Target, an HTH LysR-type domain-containing protein from Alphaproteobacteria: MARENVNDLLAFLAVARERSFTRAAAKVGVSQSALSHTIRQLEAKLGIRLLTRTTRAVSPTEAGQRLLDSIGPHFDEIETLSWPPRAGRRNSVRWL

Starting nanobody, numbered sequentially rather than by an antibody scheme: EVQLVESGGGLVQAGGSLRLSCVASGIGPLSEILAWYRQPPGNERDWVATIILDLAFYADSVKGRFTVSRDNAKNTLYLQMNSLEPEDTATYYCWDLILDIWGQGTLVTVSS

Predicted complex (target, then binder):
Amino acid sequence: MARENVNDLLAFLAVARERSFTRAAAKVGVSQSALSHTIRQLEAKLGIRLLTRTTRAVSPTEAGQRLLDSIGPHFDEIETLSWPPRAGRRNSVRWL
Amino acid sequence: EVQLVESGGGLVQAGGSLRLSCVASGIGPLSEILAWYRQPPGNERDWVATIILDLAFYADSVKGRFTVSRDNAKNTLYLQMNSLEPEDTATYYCWDLILDIWGQGTLVTVSS
């Protein structure tokens, strides 16, 4: 449950940083449609738009930029500090 | 182990105000991403407001009347509800997105 929401946030971070669904999908190893669906589900859960829905470009909205700035460093720091070797699952977690 | 507990609901006349609180019991602080939802009688849960750290977002139906805030020292999420209307009658739930936990809800009834 909590891992699923963290993975949703990581999907958002990838797209926001790459500014491209194609590049982000390639980086996280999922299809573009899966990545787009994941982010739409996150936006629905939060009740806000995180990415611009224009026909030409993908970029964060104001809310998306604040989320990116607020949680991006925390997730990088958490990955560095918070991955103790419990049950041997450390290497199987991919950044999606 | 961690539970969210909402309080502050009650019966209020239209035009009145209420403040709801959501406190995390147990170990650990409320996360960075919190929301209020409400479930009107006989209906599905509707999104009300979201707070990401100090940035707040609102459903159109409550914008300008409701204010979400957090007090990290008290580990508490608040919803200030002003100019209440009968359509605001619902059970109000807080939600912590990172932990993916919901409170048990607090009932708000707005009489006309």

The site is mostly helical, with the target's L9, L42, L46, I48 and L67 offering hydrophobic surface among polar residues such as N5, K45, E62, R66 and S70. The nanobody's CDR3 meets the target's N-terminal stretch and K45, its CDR2 lies along the helix carrying R66, and its framework Y37 and W47 hydrogen-bond to the backbone of target K45 and L46.

Nothing here is measured: the structures are computed, and every effect on binding is a judgement drawn from a model's rating of the interface. Each round mutates the baseline, the best design so far, which is initially the starting nanobody.

Round 1. What does I98R do in CDR3?

Prediction: The modelled interface deteriorates. I98 only grazes the target's A2 and L9, and with arginine the nanobody cannot be placed reliably. A charge may be unwelcome beside that leucine. The baseline stays.

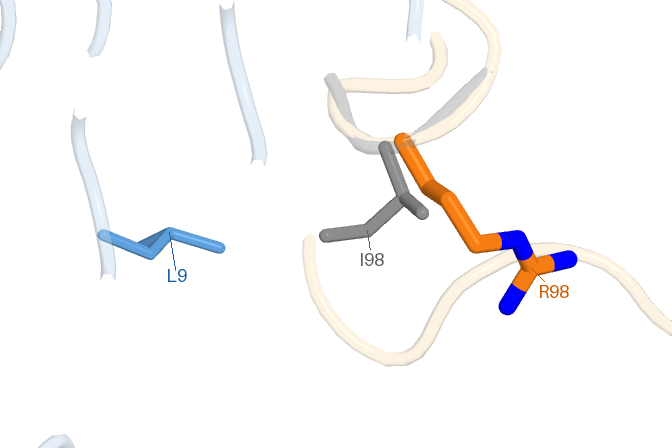
I98R overlaid on the baseline's pose near target L9, with the old side chain gray, the new one orange and target residues blue. These views use one predicted model apiece and draw its polar contacts as dashes; the text follows the consensus of the predictions, so the two can differ.

Round 2. How does L97R+D100E, also in CDR3, fare?

Prediction: The pair is predicted to diminish binding and is dropped. L97 rests against the target's N5, L9 and L46, and D100 against M1, A2 and N5. The variant has no dependable pose. Burying arginine among leucines is plausibly costly, but either mutation could be responsible.

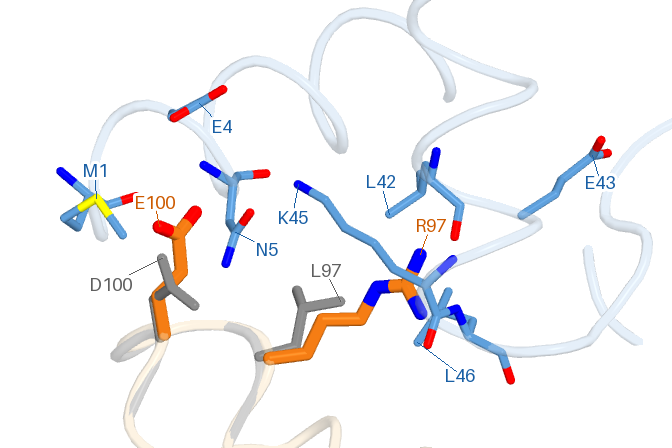
L97R+D100E overlaid on the baseline's pose, with target residues including N5, L42 and L46.

Round 3. What follows from D54E in CDR2?

Prediction: The modelled interface is essentially unchanged. Both acids form a salt bridge with the target's R66, whose flexible side chain presumably accommodates either length. The baseline keeps D54.

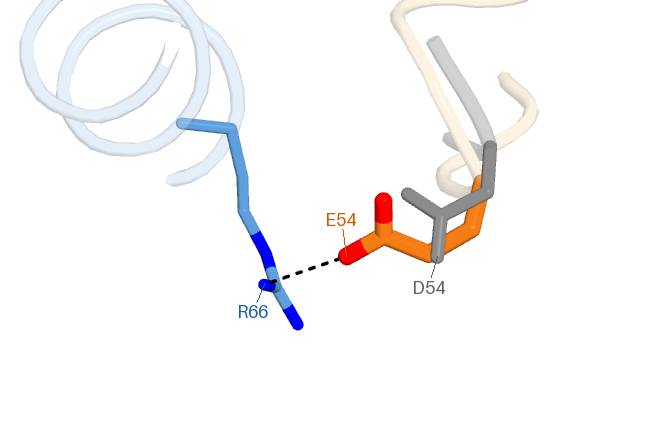
D54E beside target R66.

Round 4. What about L53I+I98Y, spanning CDR2 and CDR3?

Prediction: The modelled interface improves, and both mutations enter the baseline. L53 lies against the target's S70, while I53 also reaches R66. Y98 settles onto target L9, which I98 only brushed. Elsewhere, the nanobody's E32 gains a hydrogen bond to S70, though its L97 loses touch with L46. Closer packing may explain the gain, but the credit cannot be divided.

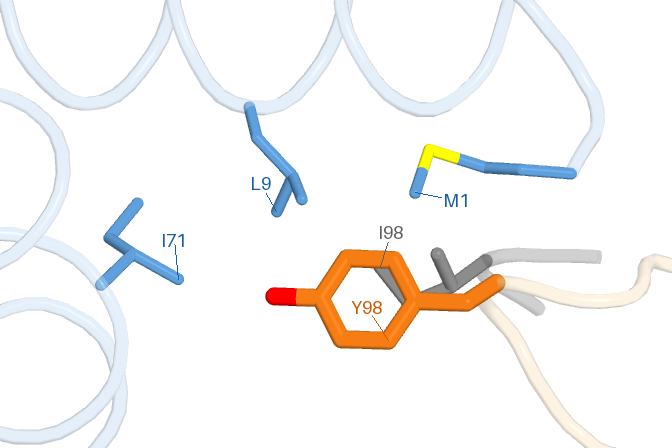
I98Y with target M1, L9 and I71.

Round 5. How does CDR3 respond to W95Y+D100T?

Prediction: Expected binding falls sharply, so neither is kept. In the baseline, the nanobody's W95 leans on the target's K45, and D100 on N5. The variant finds no convincing placement. A smaller ring may cover the lysine less well, and threonine removes a charge near the target's N-terminus; either could matter.

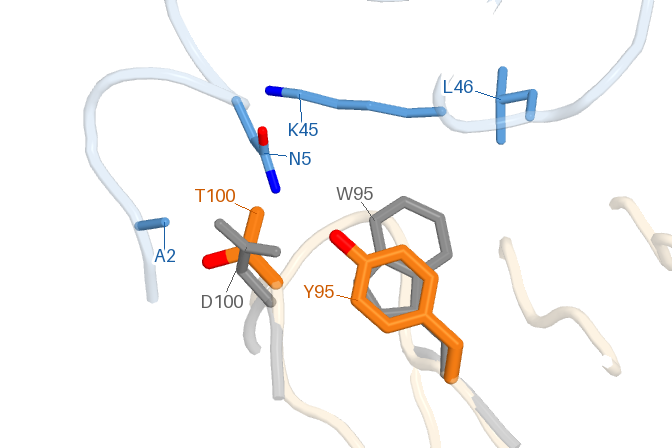
W95Y+D100T overlaid on the baseline's pose, with target A2, N5, K45 and L46.

Round 6. What is the effect of E32Q in CDR1?

Prediction: This mutation is predicted to diminish binding greatly and is discarded. E32 hydrogen-bonds to the target's S70, whereas with Q32 the pose becomes uncertain. Since the side chains are nearly the same size, the carboxylate, a stronger hydrogen-bond acceptor than an amide, is probably what counts.

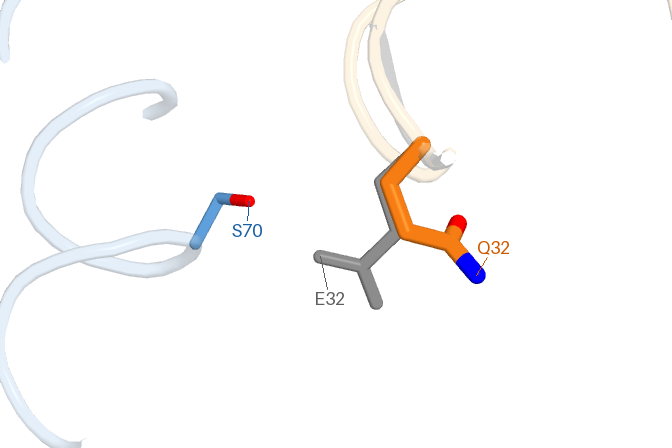
E32Q overlaid on the baseline's pose, beside target S70.

Round 7. Where does L55Q in CDR2 lead?

Prediction: It is predicted to boost binding and joins the baseline. L55 lies against the target's E62 and R66. Glutamine keeps those contacts and adds a hydrogen bond to E62, suggesting that a long polar side chain suits this charged patch better than a hydrocarbon.

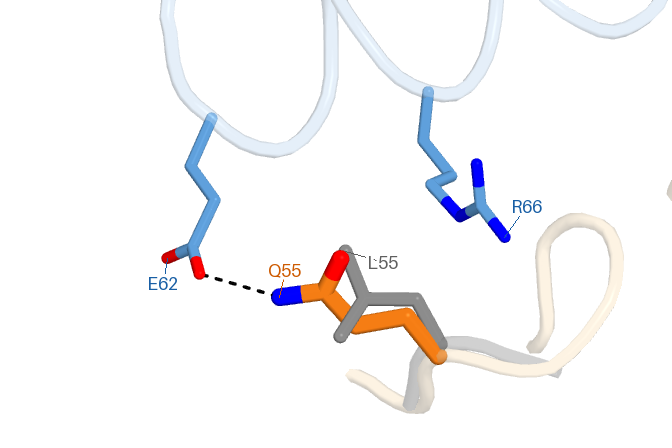
L55Q with target E62 and R66.

Round 8. What happens with Y98P+L99R in CDR3?

Prediction: The modelled interface improves, and both are carried forward. P98 trades tyrosine's packing against target L9 for glancing contact with A2, V6 and L9. R99, like L99, merely skims A2. These direct contacts do not explain the gain, but the nanobody's T50 and L97 now both press against target L46. Proline may hold the loop in a helpful shape, though its effect is not separated from arginine's.

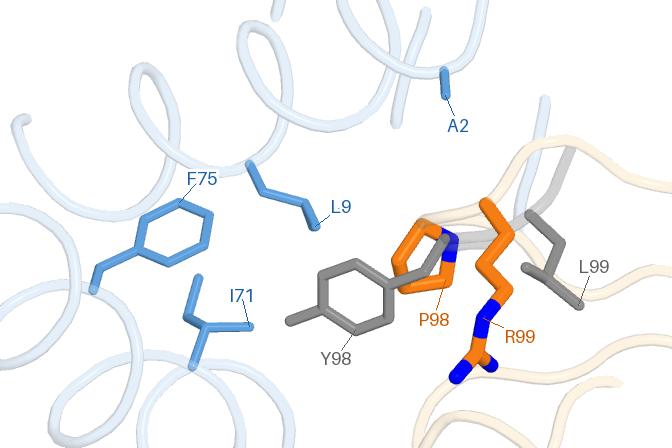
Y98P+L99R with target A2, L9, I71 and F75.

Round 9. How does Q55T+P98L compare?

Prediction: Binding is expected to weaken, and the baseline stands. T55 hydrogen-bonds to the target's R66 but gives up glutamine's hold on E62. L98 sits more firmly on L9 than proline does. The nanobody's L97 gains target L42, yet both it and T50 lose L46, and D100 loses N5. Those losses may outweigh the new contacts.

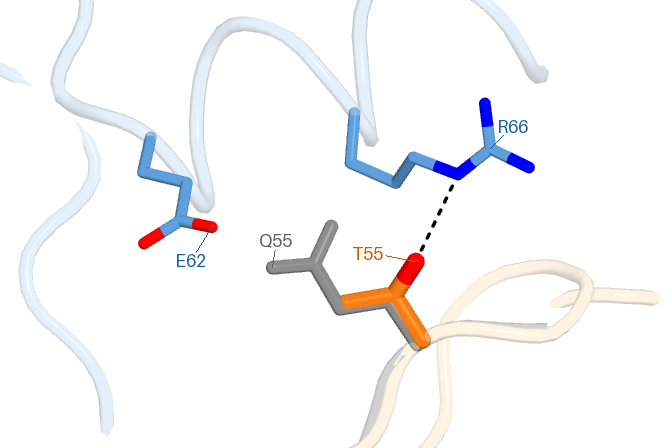
Q55T with target E62 and R66.

Round 10. What comes of I53G+P98I?

Prediction: The modelled interface deteriorates, so both are set aside. I53 covers the target's R66, D69 and S70, while glycine, with no side chain, hardly reaches even R66. I98 stays as peripheral as proline, and the nanobody's D100 slips off target N5. Lost packing at 53 is a likely contributor, although the change at 98 may share the blame.

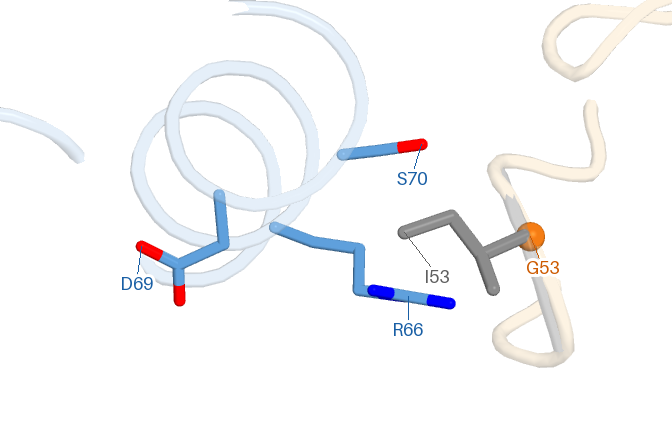
I53G with target R66, D69 and S70.

Round 11. What does E32H do in CDR1?

Prediction: The modelled interface deteriorates badly, and E32 stays. Its hydrogen bond to the target's S70 gives way to a faint touch from histidine. Together with round 6, this suggests that polarity is not enough and the position needs glutamate's charge.

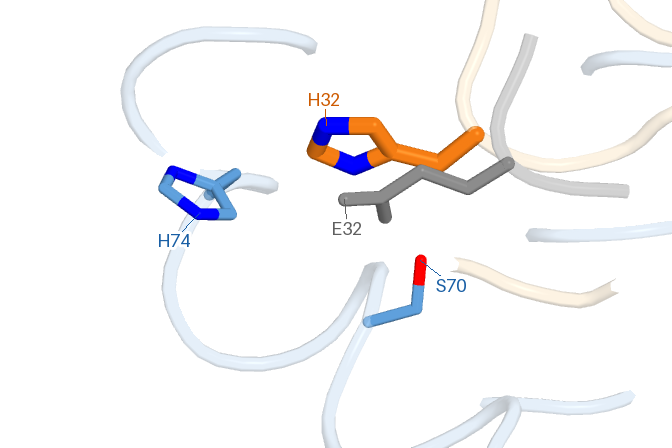
E32H with target S70 and H74.

Round 12. How does D100E fare on its own?

Prediction: A steep drop in computed binding rules it out. D100 nestles against the target's M1, A2 and N5, and with glutamate no trustworthy pose emerges. The charge is the same, so the extra length appears to be the problem. This mutation could also account for the decline in round 2.

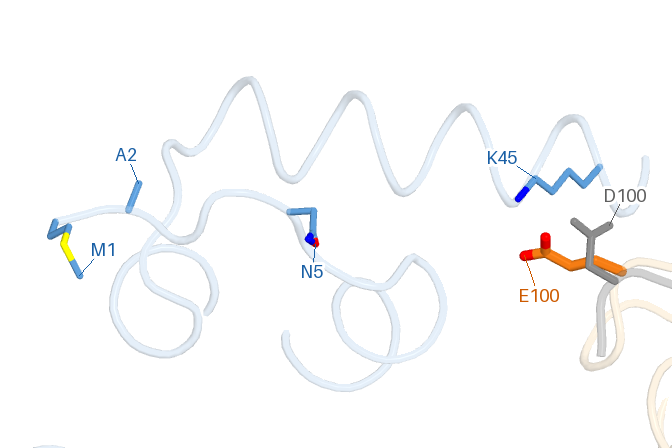
D100E with target M1, A2, N5 and K45.

Round 13. What is the result of F57Y+L97F, in CDR2 and CDR3?

Prediction: The pair is predicted to boost binding and becomes part of the baseline. Y57 keeps phenylalanine's contacts with the target's I48 and A63 and adds a hydrogen bond to E62, which the nanobody's Q55 now releases. F97 retains leucine's backbone hydrogen bond to N5 and its packing against N5, L9 and L46, while extending to L42 and K45. The nanobody's I33 also reaches L46. The ring seems to fill this hydrophobic patch more fully, but either mutation could drive the gain.

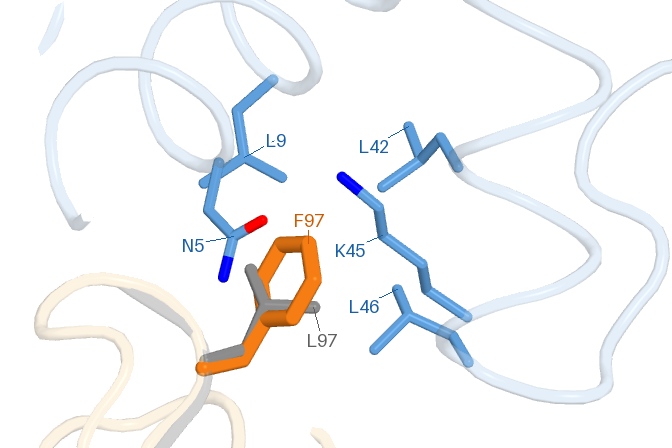
L97F with target N5, L9, L42, K45 and L46.

Round 14. What about I52M+F97R in the same loops?

Prediction: Modelled binding suffers heavily, and the baseline holds. I52 rests on the target's R66 and L67, and F97 among its leucines, but the variant cannot be positioned with confidence. Arginine at 97 again looks ill-suited to hydrophobic surroundings, although here too it comes with another mutation.

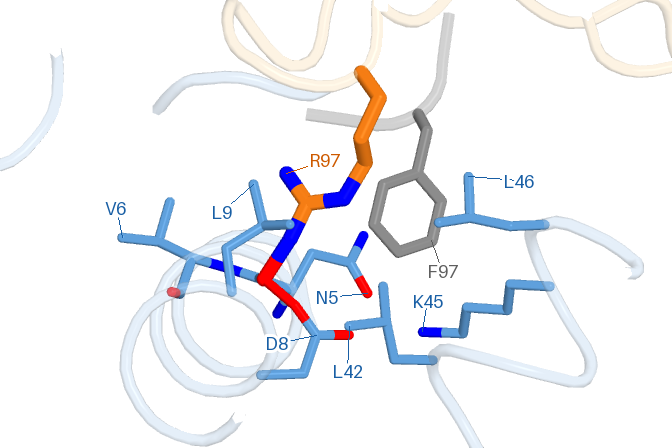
F97R with target residues including L9, L42, K45 and L46.

Round 15. How does I52L+F97W turn out?

Prediction: The modelled interface deteriorates severely, and neither is adopted. L52 keeps the target's R66 and L67 and adds A63, while W97 keeps phenylalanine's contacts except K45. Elsewhere, the nanobody's I33 loses target L9, W47 loses I48, and T50 no longer lies snugly against L46. The bulkier ring or the differently branched leucine may pry the surfaces apart.

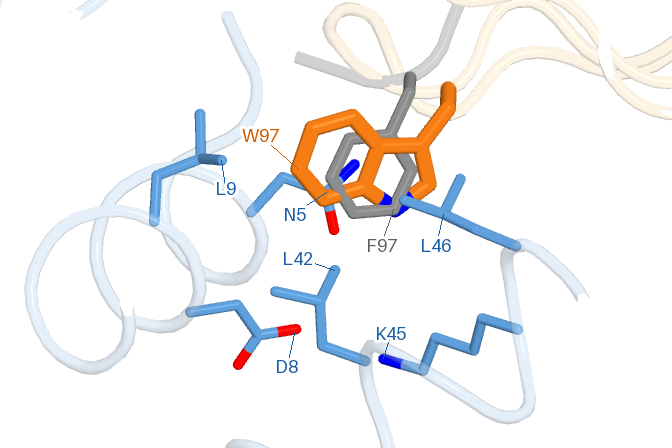
F97W with target residues including N5, L9, L42 and L46.

Round 16. What follows from E32N+I52V, in CDR1 and CDR2?

Prediction: This is predicted to diminish binding by a wide margin and is not kept. The short, neutral N32 loses the hydrogen bond to the target's S70. V52 still meets R66 and L67, but the nanobody's W47 loses target I48, and Y57 loses its packing against E62. Rounds 6 and 11 make the missing glutamate a plausible cause, leaving valine's effect unclear.

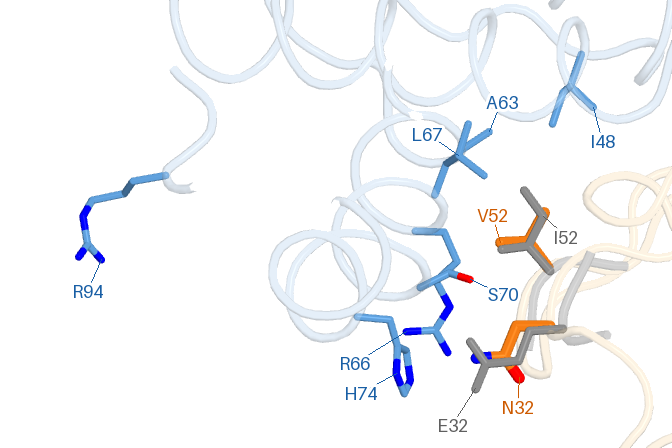
E32N+I52V with target residues including R66, L67, S70 and H74.

Round 17. What does P29G+P98I do to CDR1 and CDR3?

Prediction: Expected binding declines, so both prolines stay. Neither proline nor glycine at 29 makes lasting contact with the target. I98, like P98, touches it only lightly, near A2 and L9, while the nanobody's I53 loses target D69. The contacts explain little; looser loops are one possibility.

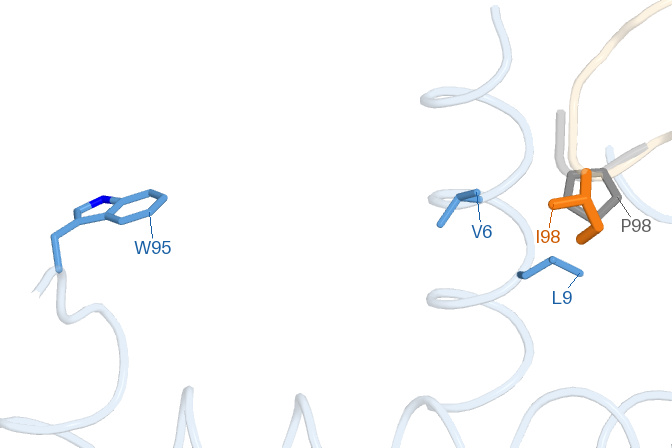
P98I with target V6, L9 and W95.

Round 18. How does L30M+I53L, in CDR1 and CDR2, compare?

Prediction: The modelled interface holds about level, and the baseline is retained. Position 30 has no consistent target contact with either side chain. L53 gives up the target's D69 but keeps R66 and S70, so either branched residue seems adequate there.

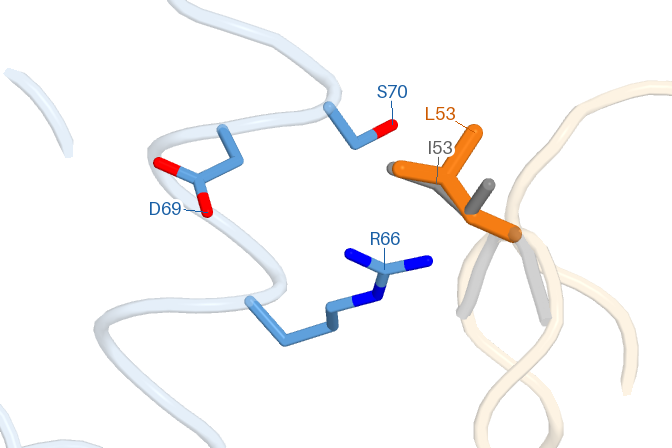
I53L with target R66, D69 and S70.

Round 19. What is the effect of Q55L+P98I?

Prediction: The modelled interface deteriorates greatly, and both are rejected. L55 lies against the target's R66 as Q55 does, and I98 remains peripheral. However, the nanobody's I53 loses R66 and D69, and Y57 loses its hydrogen bond to E62. Glutamine may help organize the neighboring contacts, in keeping with round 7, though replacing P98 may also contribute.

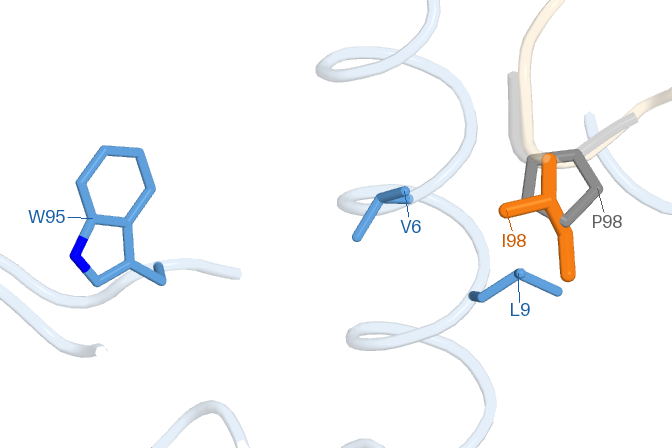
P98I beside target V6, L9 and W95.

The best design overall comes from round 13 and differs from the start by L53I+L55Q+F57Y+L97F+I98P+L99R. Its interface is modelled with confidence, and its predicted binding is far better than the starting nanobody's.

Final sequence: EVQLVESGGGLVQAGGSLRLSCVASGIGPLSEILAWYRQPPGNERDWVATIIIDQAYYADSVKGRFTVSRDNAKNTLYLQMNSLEPEDTATYYCWDFPRDIWGQGTLVTVSS

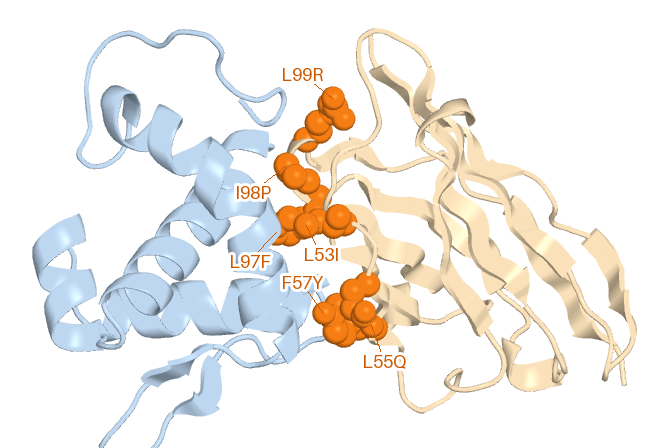
The final complex, with the target pale blue, the nanobody pale orange and the side chains that differ from the start as orange spheres.

For this target, the predictions favor a hydrophobic center with well-fitted polar residues around it. The nanobody's F97 covers the target's L9, L42 and L46, supported by I33, while I52 meets L67 and W95 meets K45. The nanobody's Y37, W47 and T50 hydrogen-bond to the backbone of target K45 and L46, though these positions are never varied.

The clearest preferences, each tested alone, are glutamate at 32 facing target S70, the short aspartate at 100 by the target's N-terminus, and glutamine over leucine at 55 beside R66. Either acid at 54 pairs with R66, and isoleucine or leucine serves at 53. Tyrosine at 57, bonded to target E62, and proline at 98, followed by R99, are favored on evidence from paired mutations, as is F97.

The predictions argue against neutral replacements for E32, lengthening D100, and arginine at 98. Less certainly, because these changes come in pairs, they disfavor arginine or tryptophan at 97, glycine at 53, and replacing the nanobody's I52, W95 or P98.